Engineer: Which surface does this minibinder cover on its target, the N-acyltransferase YncA?

The target sequence is: MTEIRPLVAADWPAVEQIFAAGIAGGDATFETATPDWATFDRGRLAAPRLVATLDDEVVGWVAASAVSARPVYRGVIEHSIYVSPAHRGRGIGRTLLARFLDATDAAGYWTVQSAIFPENAASLRLHESAGFRVVGRRERIARSTLGPRAGTWRDTLLIERRSAIAGTGADS

The 76-residue starting binder is: RERIVLGPYRNEAGERAYLVLMRYDPDQPPELKARYRRYNRRLLRRMRDGGLADQLAAMRARLTPEQLAVVRELLA

Analyst: It covers the exposed face of a target helix running from about Pro13 to Gly25, where small nonpolar residues surround Glu16 and Gln17. It also reaches an acidic patch at Asp55 and Glu57, and a loop carrying Pro85, His87 and Arg88. All structures and shifts in binding here come from computation, not measurement. Each trial is compared with the baseline, the best design up to that point.

Engineer: Binder Arg42 lies against target Glu57, forms a salt bridge with it, and hydrogen-bonds to the backbone of Asp55. What does R42Y do?

Analyst: It is predicted to impair binding. The variant has no reliable placement on the target, so its contacts are unknown. Losing a positive charge beside an acidic patch is a plausible cause.

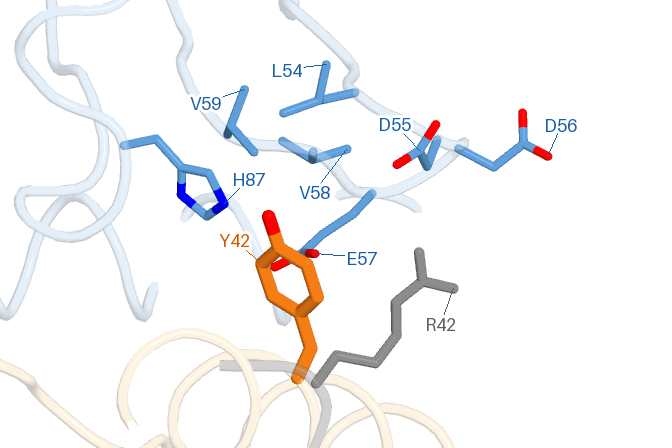
R42Y is overlaid on the earlier design's pose, with the old side chain gray, the new one orange, and target residues including Asp55 and Glu57 blue. Here and below, any dashes link polar atoms that lie close in one sampled model; the description keeps to bonds found in a majority of the models.

Engineer: Binder Tyr36 rests on target Pro13 and hydrogen-bonds to Glu16. How does Y36F fare?

Analyst: It underperforms in silico, and its bound position is uncertain. Phenylalanine keeps the ring and lacks only the hydroxyl, which suggests that the bond to Glu16 matters.

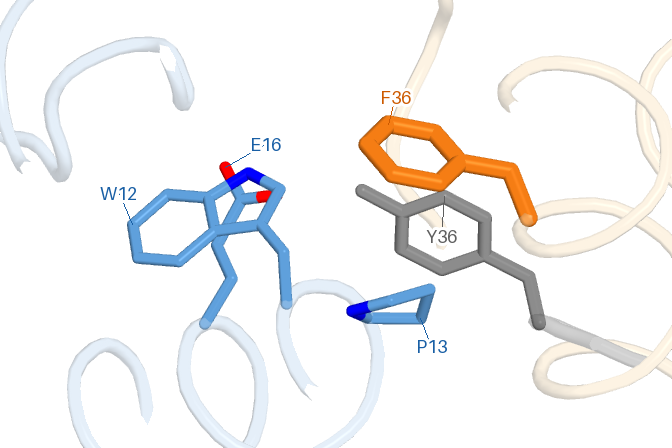
Y36F is shown with target Trp12, Pro13 and Glu16.

Engineer: What about N11E? The binder's asparagine, on its second strand, hydrogen-bonds to the backbone of target Pro85.

Analyst: That variant is less likely to bind, by the model, and no dependable complex emerges. Proline's backbone offers only a hydrogen-bond acceptor, so the problem may be that glutamate, unlike asparagine, cannot donate to it.

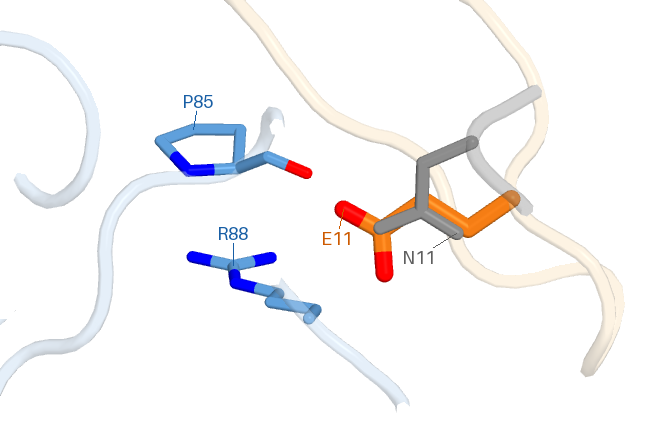
N11E is shown beside target Pro85 and Arg88.

Engineer: Binder Glu15 lies along target Arg88 and pairs with its charge. What happens with E15Y?

Analyst: The edit is predicted to be damaging. Where the binder would sit is unclear. Tyrosine can stack against arginine, but here that probably cannot replace the salt bridge.

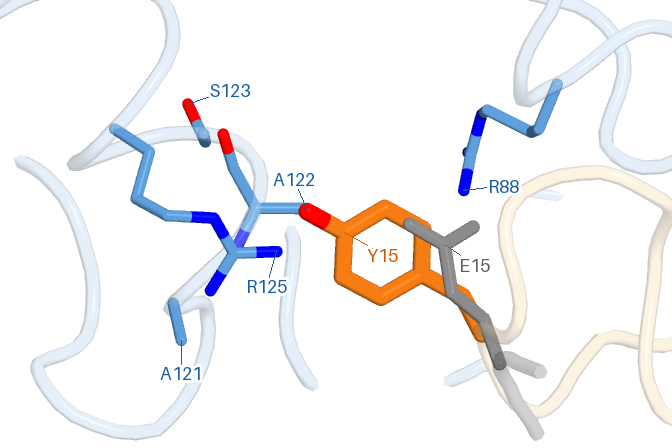
E15Y is overlaid on the earlier design's pose, with target Arg88 and Arg125 among the residues drawn.

Engineer: Met22, on the binder's fourth strand, touches target Glu16 and Gln17. And if the edit is M22P?

Analyst: It is predicted to impair binding, and the model cannot place the variant with confidence. Proline lacks a backbone NH and restricts backbone angles, so it may distort the strand while also losing methionine's reach.

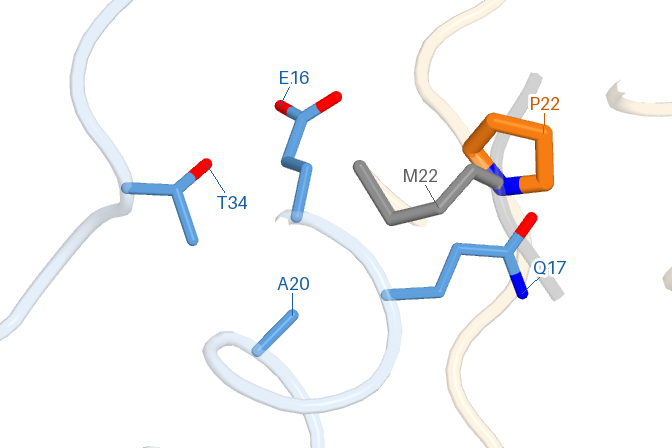
M22P is shown with target Glu16, Gln17 and Ala20.

Engineer: Binder Arg46 forms salt bridges with target Asp55 and Glu57 and leans on His87. How does R46K compare?

Analyst: It is predicted to be tolerated, with about the same standing, so the baseline stays. Lysine keeps the His87 contact, loses both bridges and sits near the like charge of target Arg90. Elsewhere, binder Arg3 gains a hydrogen bond to the backbone of target Thr32. That may compensate, or those bridges may contribute little.

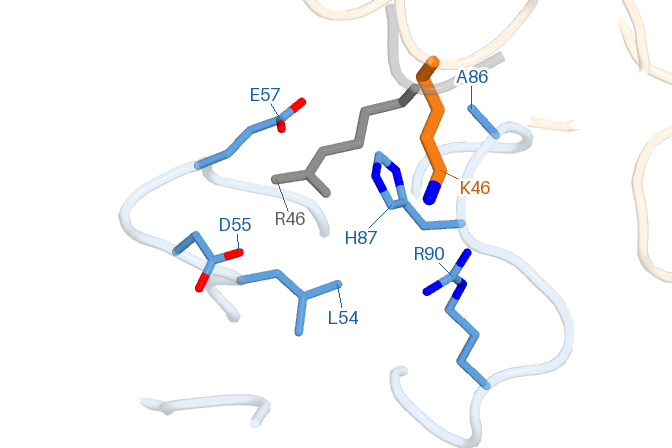
R46K is shown among target Asp55, Glu57, His87 and Arg90.

Engineer: Back at binder Met22, against target Glu16 and Gln17, what does M22F do?

Analyst: It outperforms the starting design in silico and becomes the baseline. Phenylalanine keeps both contacts and adds target Ala20. Binder Val20 gains a backbone hydrogen bond to target Gln17 while losing touch with Ala21, and binder Tyr36 settles against Glu16. The broad, rigid ring probably covers this helix face better than methionine does.

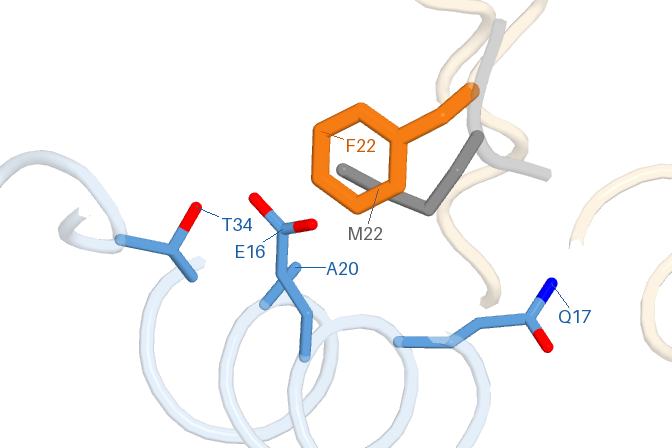
M22F is shown with target Glu16, Gln17 and Ala20.

Engineer: In this baseline, Tyr39 on the binder's helix contacts target Ala14. What comes of Y39Q?

Analyst: It is predicted to improve binding, making M22F+Y39Q the baseline. Glutamine still touches Ala14, and it both lies against target Gln17 and hydrogen-bonds to it. Binder Arg46 regains a salt bridge to target Glu57 that the previous baseline lacks, while Tyr36 loses its packing against Glu16. An amide partner for the target's own amide is the likely benefit.

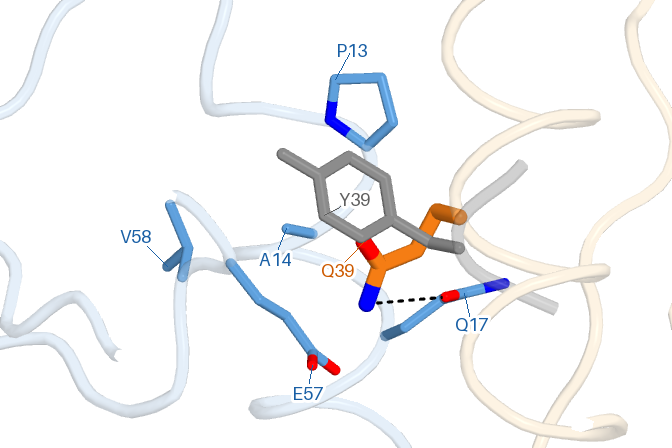
Y39Q is shown near target Pro13, Ala14 and Gln17.

Engineer: So binder Gln39 touches target Ala14 and Gln17 and bonds to the latter. What about Q39F?

Analyst: By the model, it is far less likely to bind. Phenylalanine touches the same two residues, but the hydrogen bond goes, as does the bridge from binder Arg46 to target Glu57. With glutamine ahead of both aromatic residues, this position seems to need a well-placed polar group more than bulk.

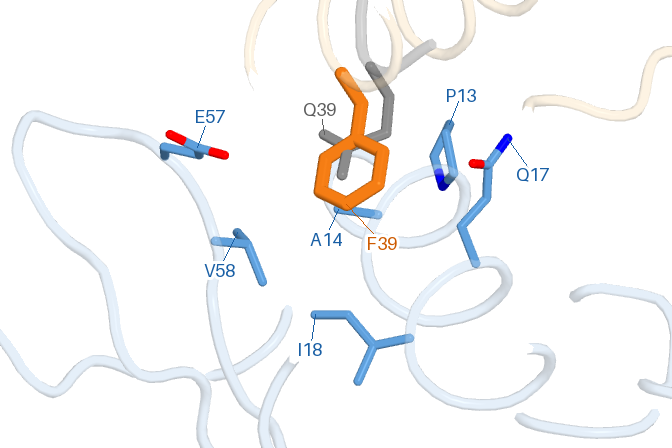
Q39F is shown with target Ala14, Gln17 and Glu57.

Engineer: Binder Tyr36 now hydrogen-bonds to both Trp12 and Glu16 of the target, and still rests on Pro13. How does Y36N do?

Analyst: It underperforms badly in silico, with no trustworthy bound arrangement. Asparagine can form hydrogen bonds, but it is probably too short to reach those partners, and it has no ring to cover Pro13.

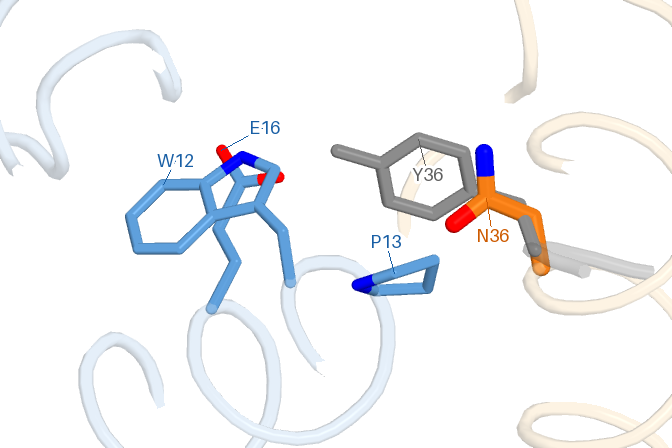
Y36N is shown beside target Trp12, Pro13 and Glu16.

Engineer: And Y36M, replacing the same tyrosine at target Trp12, Pro13 and Glu16?

Analyst: That is predicted to be severely damaging. Methionine keeps the Pro13 contact but makes neither hydrogen bond. As with phenylalanine earlier, nonpolar contact alone appears insufficient.

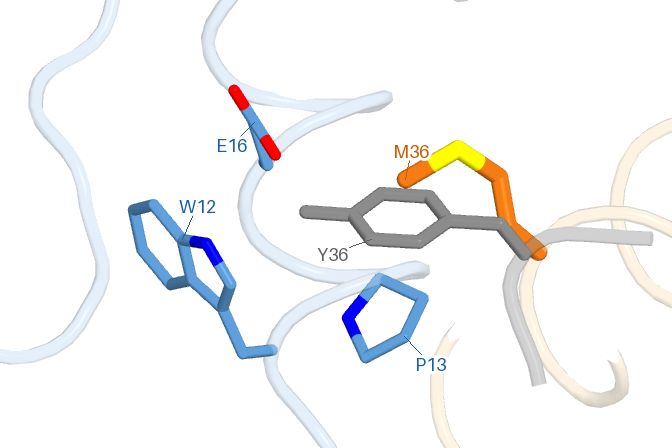
Y36M is shown with target Trp12, Pro13 and Glu16.

Engineer: What does Y36D give in place of that tyrosine's Pro13 contact and its bonds to Trp12 and Glu16?

Analyst: It is predicted to impair binding greatly, and the variant's placement is unresolved. Aspartate is short and would bring negative charge near target Glu16, so repulsion may add to the loss of the ring and hydroxyl.

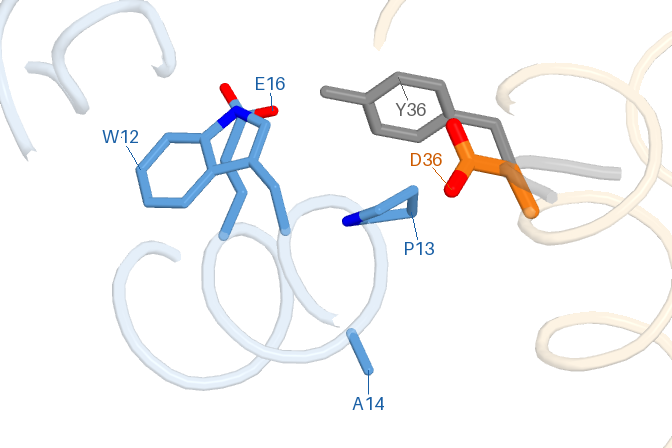
Y36D is overlaid on the earlier design's pose near target Trp12, Pro13, Ala14 and Glu16.

Engineer: Binder Phe22 covers target Glu16, Gln17 and Ala20. What is the result of F22P?

Analyst: The variant underperforms the baseline in silico. Proline makes no consistent contact with the target, although binder Arg35 gains a hydrogen bond to the backbone of target Ala10. Lost packing and perhaps a disturbed strand would account for both proline trials.

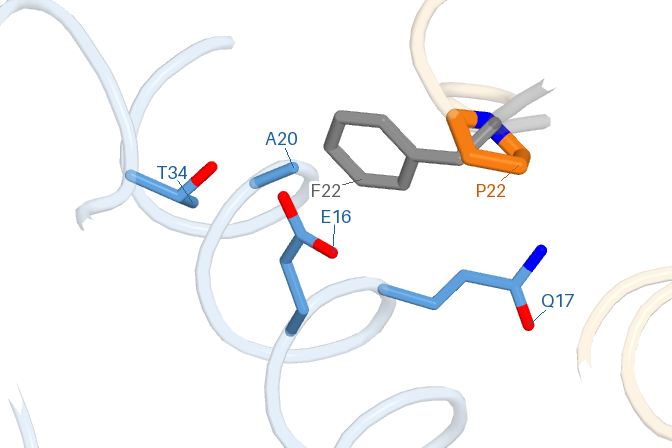
F22P is shown with target Glu16, Gln17 and Ala20.

Engineer: Leu43, a helical turn beyond Gln39 in the binder, sits against target Gln17. What about L43Q?

Analyst: It is predicted to be highly advantageous, and the baseline becomes M22F+Y39Q+L43Q. The new glutamine hydrogen-bonds to target Glu57. Binder Leu19 comes into contact with target Gln17 as Phe22 leaves it, and binder Arg46 comes off target His87. Leucine probably suits these polar surroundings poorly, whereas glutamine can donate to the carboxylate. The neighbouring shifts may contribute too.

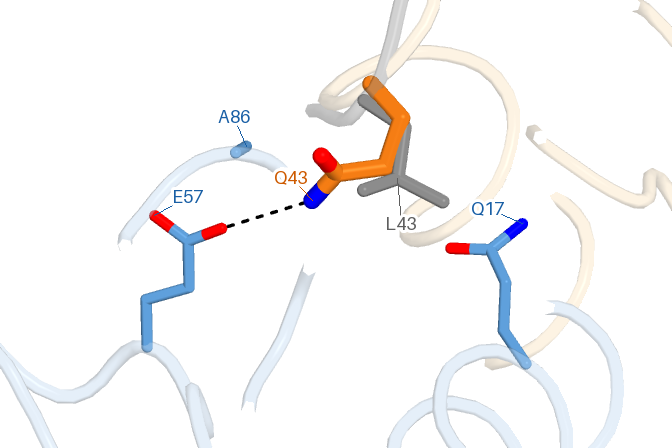
L43Q is shown with target Gln17, Glu57 and Ala86.

Engineer: Arg16, on the binder's third strand, only grazes target Pro148. How does R16H turn out?

Analyst: The model makes it less likely to bind. Histidine has no persistent target contact, and neighbouring binder Glu15 stops packing against target Arg88. Meanwhile, binder Gln39 gains contact with target Pro13, and binder Arg46 touches and hydrogen-bonds to target His87. These mixed changes do not clearly explain the result.

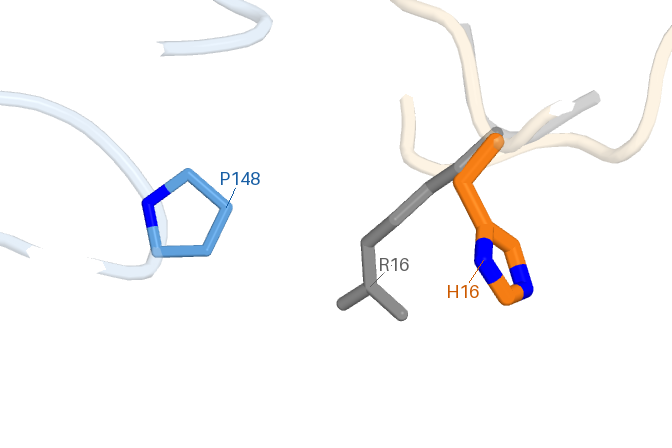
R16H is shown with target Pro148.

Engineer: Binder Phe22 currently touches target Glu16 and Ala20. What happens with F22Y?

Analyst: It underperforms by a wide margin in silico, and no convincing complex is found. The only addition is a hydroxyl, which might be crowded or buried without a partner, but there are no reliable contacts to confirm that.

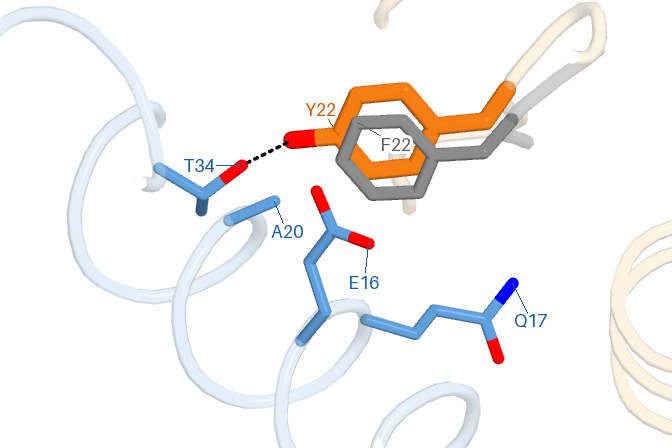
F22Y is shown with target Glu16, Gln17, Ala20 and Thr34.

Engineer: Tyr18, in a binder loop, lies over target Ala24 and Gly25. What does Y18M do?

Analyst: The edit is predicted to be damaging. Methionine keeps only Ala24, and binder Val20 and Asn40 both lose their hydrogen bonds to target Gln17. Binder Gln43 gains contact with Gln17, and Arg46 packs and bonds with target His87. A flat ring may fit the shallow alanine and glycine surface better, helping to hold the adjacent strand in place.

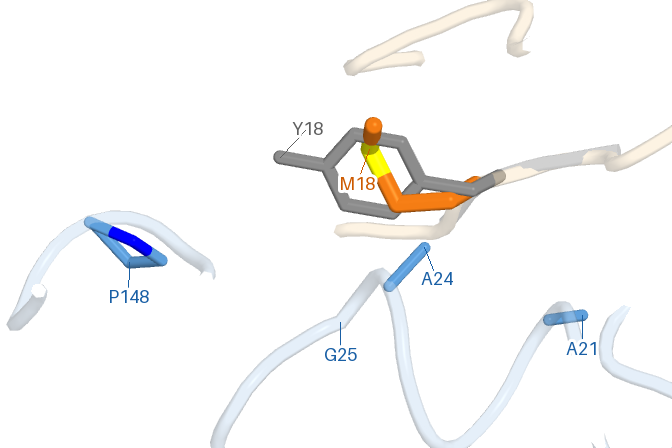
Y18M is shown near target Ala21, Ala24, Gly25 and Pro148.

Engineer: In this baseline, binder Tyr36 lies against target Pro13 and Glu16 and hydrogen-bonds to Trp12 and Glu16. How does Y36H compare?

Analyst: It is much less likely to bind, by the model, and its position on the target is in doubt. Histidine has a ring and can form hydrogen bonds, but it probably falls short of where tyrosine's hydroxyl sits. Every replacement tried here lacks that combination of ring, reach and polar tip.

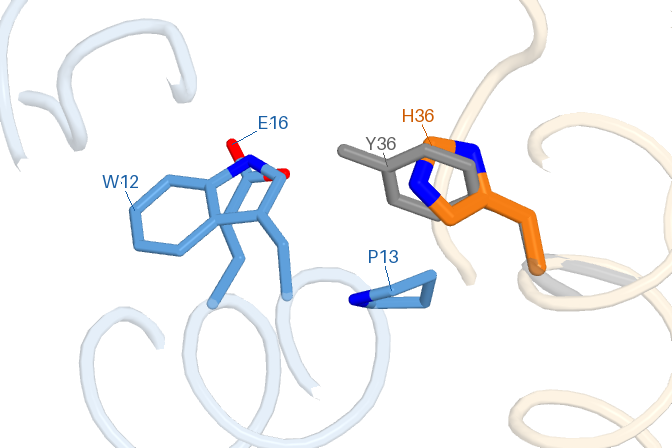
Y36H is overlaid on the earlier design's pose beside target Trp12, Pro13 and Glu16.

Engineer: Which design comes out best overall?

Analyst: M22F+Y39Q+L43Q, which far outperforms the starting design in silico and has a confidently predicted interface.

Its sequence is: RERIVLGPYRNEAGERAYLVLFRYDPDQPPELKARYRRQNRRQLRRMRDGGLADQLAAMRARLTPEQLAVVRELLA

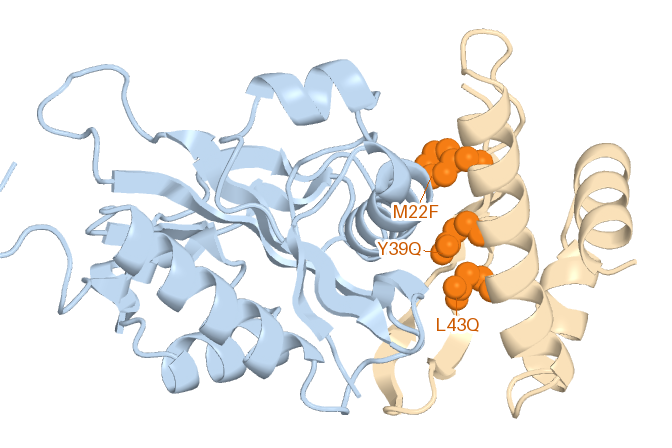
The whole final complex is shown with the target pale blue, the binder pale orange, and the side chains from M22F+Y39Q+L43Q as orange spheres.

Engineer: What does this target want from a binder?

Analyst: The predictions favor rings over the target helix's small nonpolar residues, together with hydrogen-bond partners for its polar ones. On the binder, that means Tyr36 covering target Pro13 and bonding to Trp12 and Glu16, Phe22 against target Glu16 and Ala20, and Tyr18 over target Ala24 and Gly25. Along the binder's helix, they favor glutamine at positions 39 and 43, bonding to target Gln17 and Glu57 respectively. Around that core, they favor keeping binder Arg42 by the acidic patch, Asn11 at the backbone of target Pro85, and Glu15 paired with target Arg88. Binder position 46 accepts arginine or lysine, while position 16 prefers arginine to histidine for unclear reasons.

The choices they disfavor on the binder are proline or tyrosine at position 22, aromatic residues at 39, leucine at 43, methionine at 18, glutamate at 11, tyrosine in place of the charges at 15 and 42, and every substitute tried for Tyr36.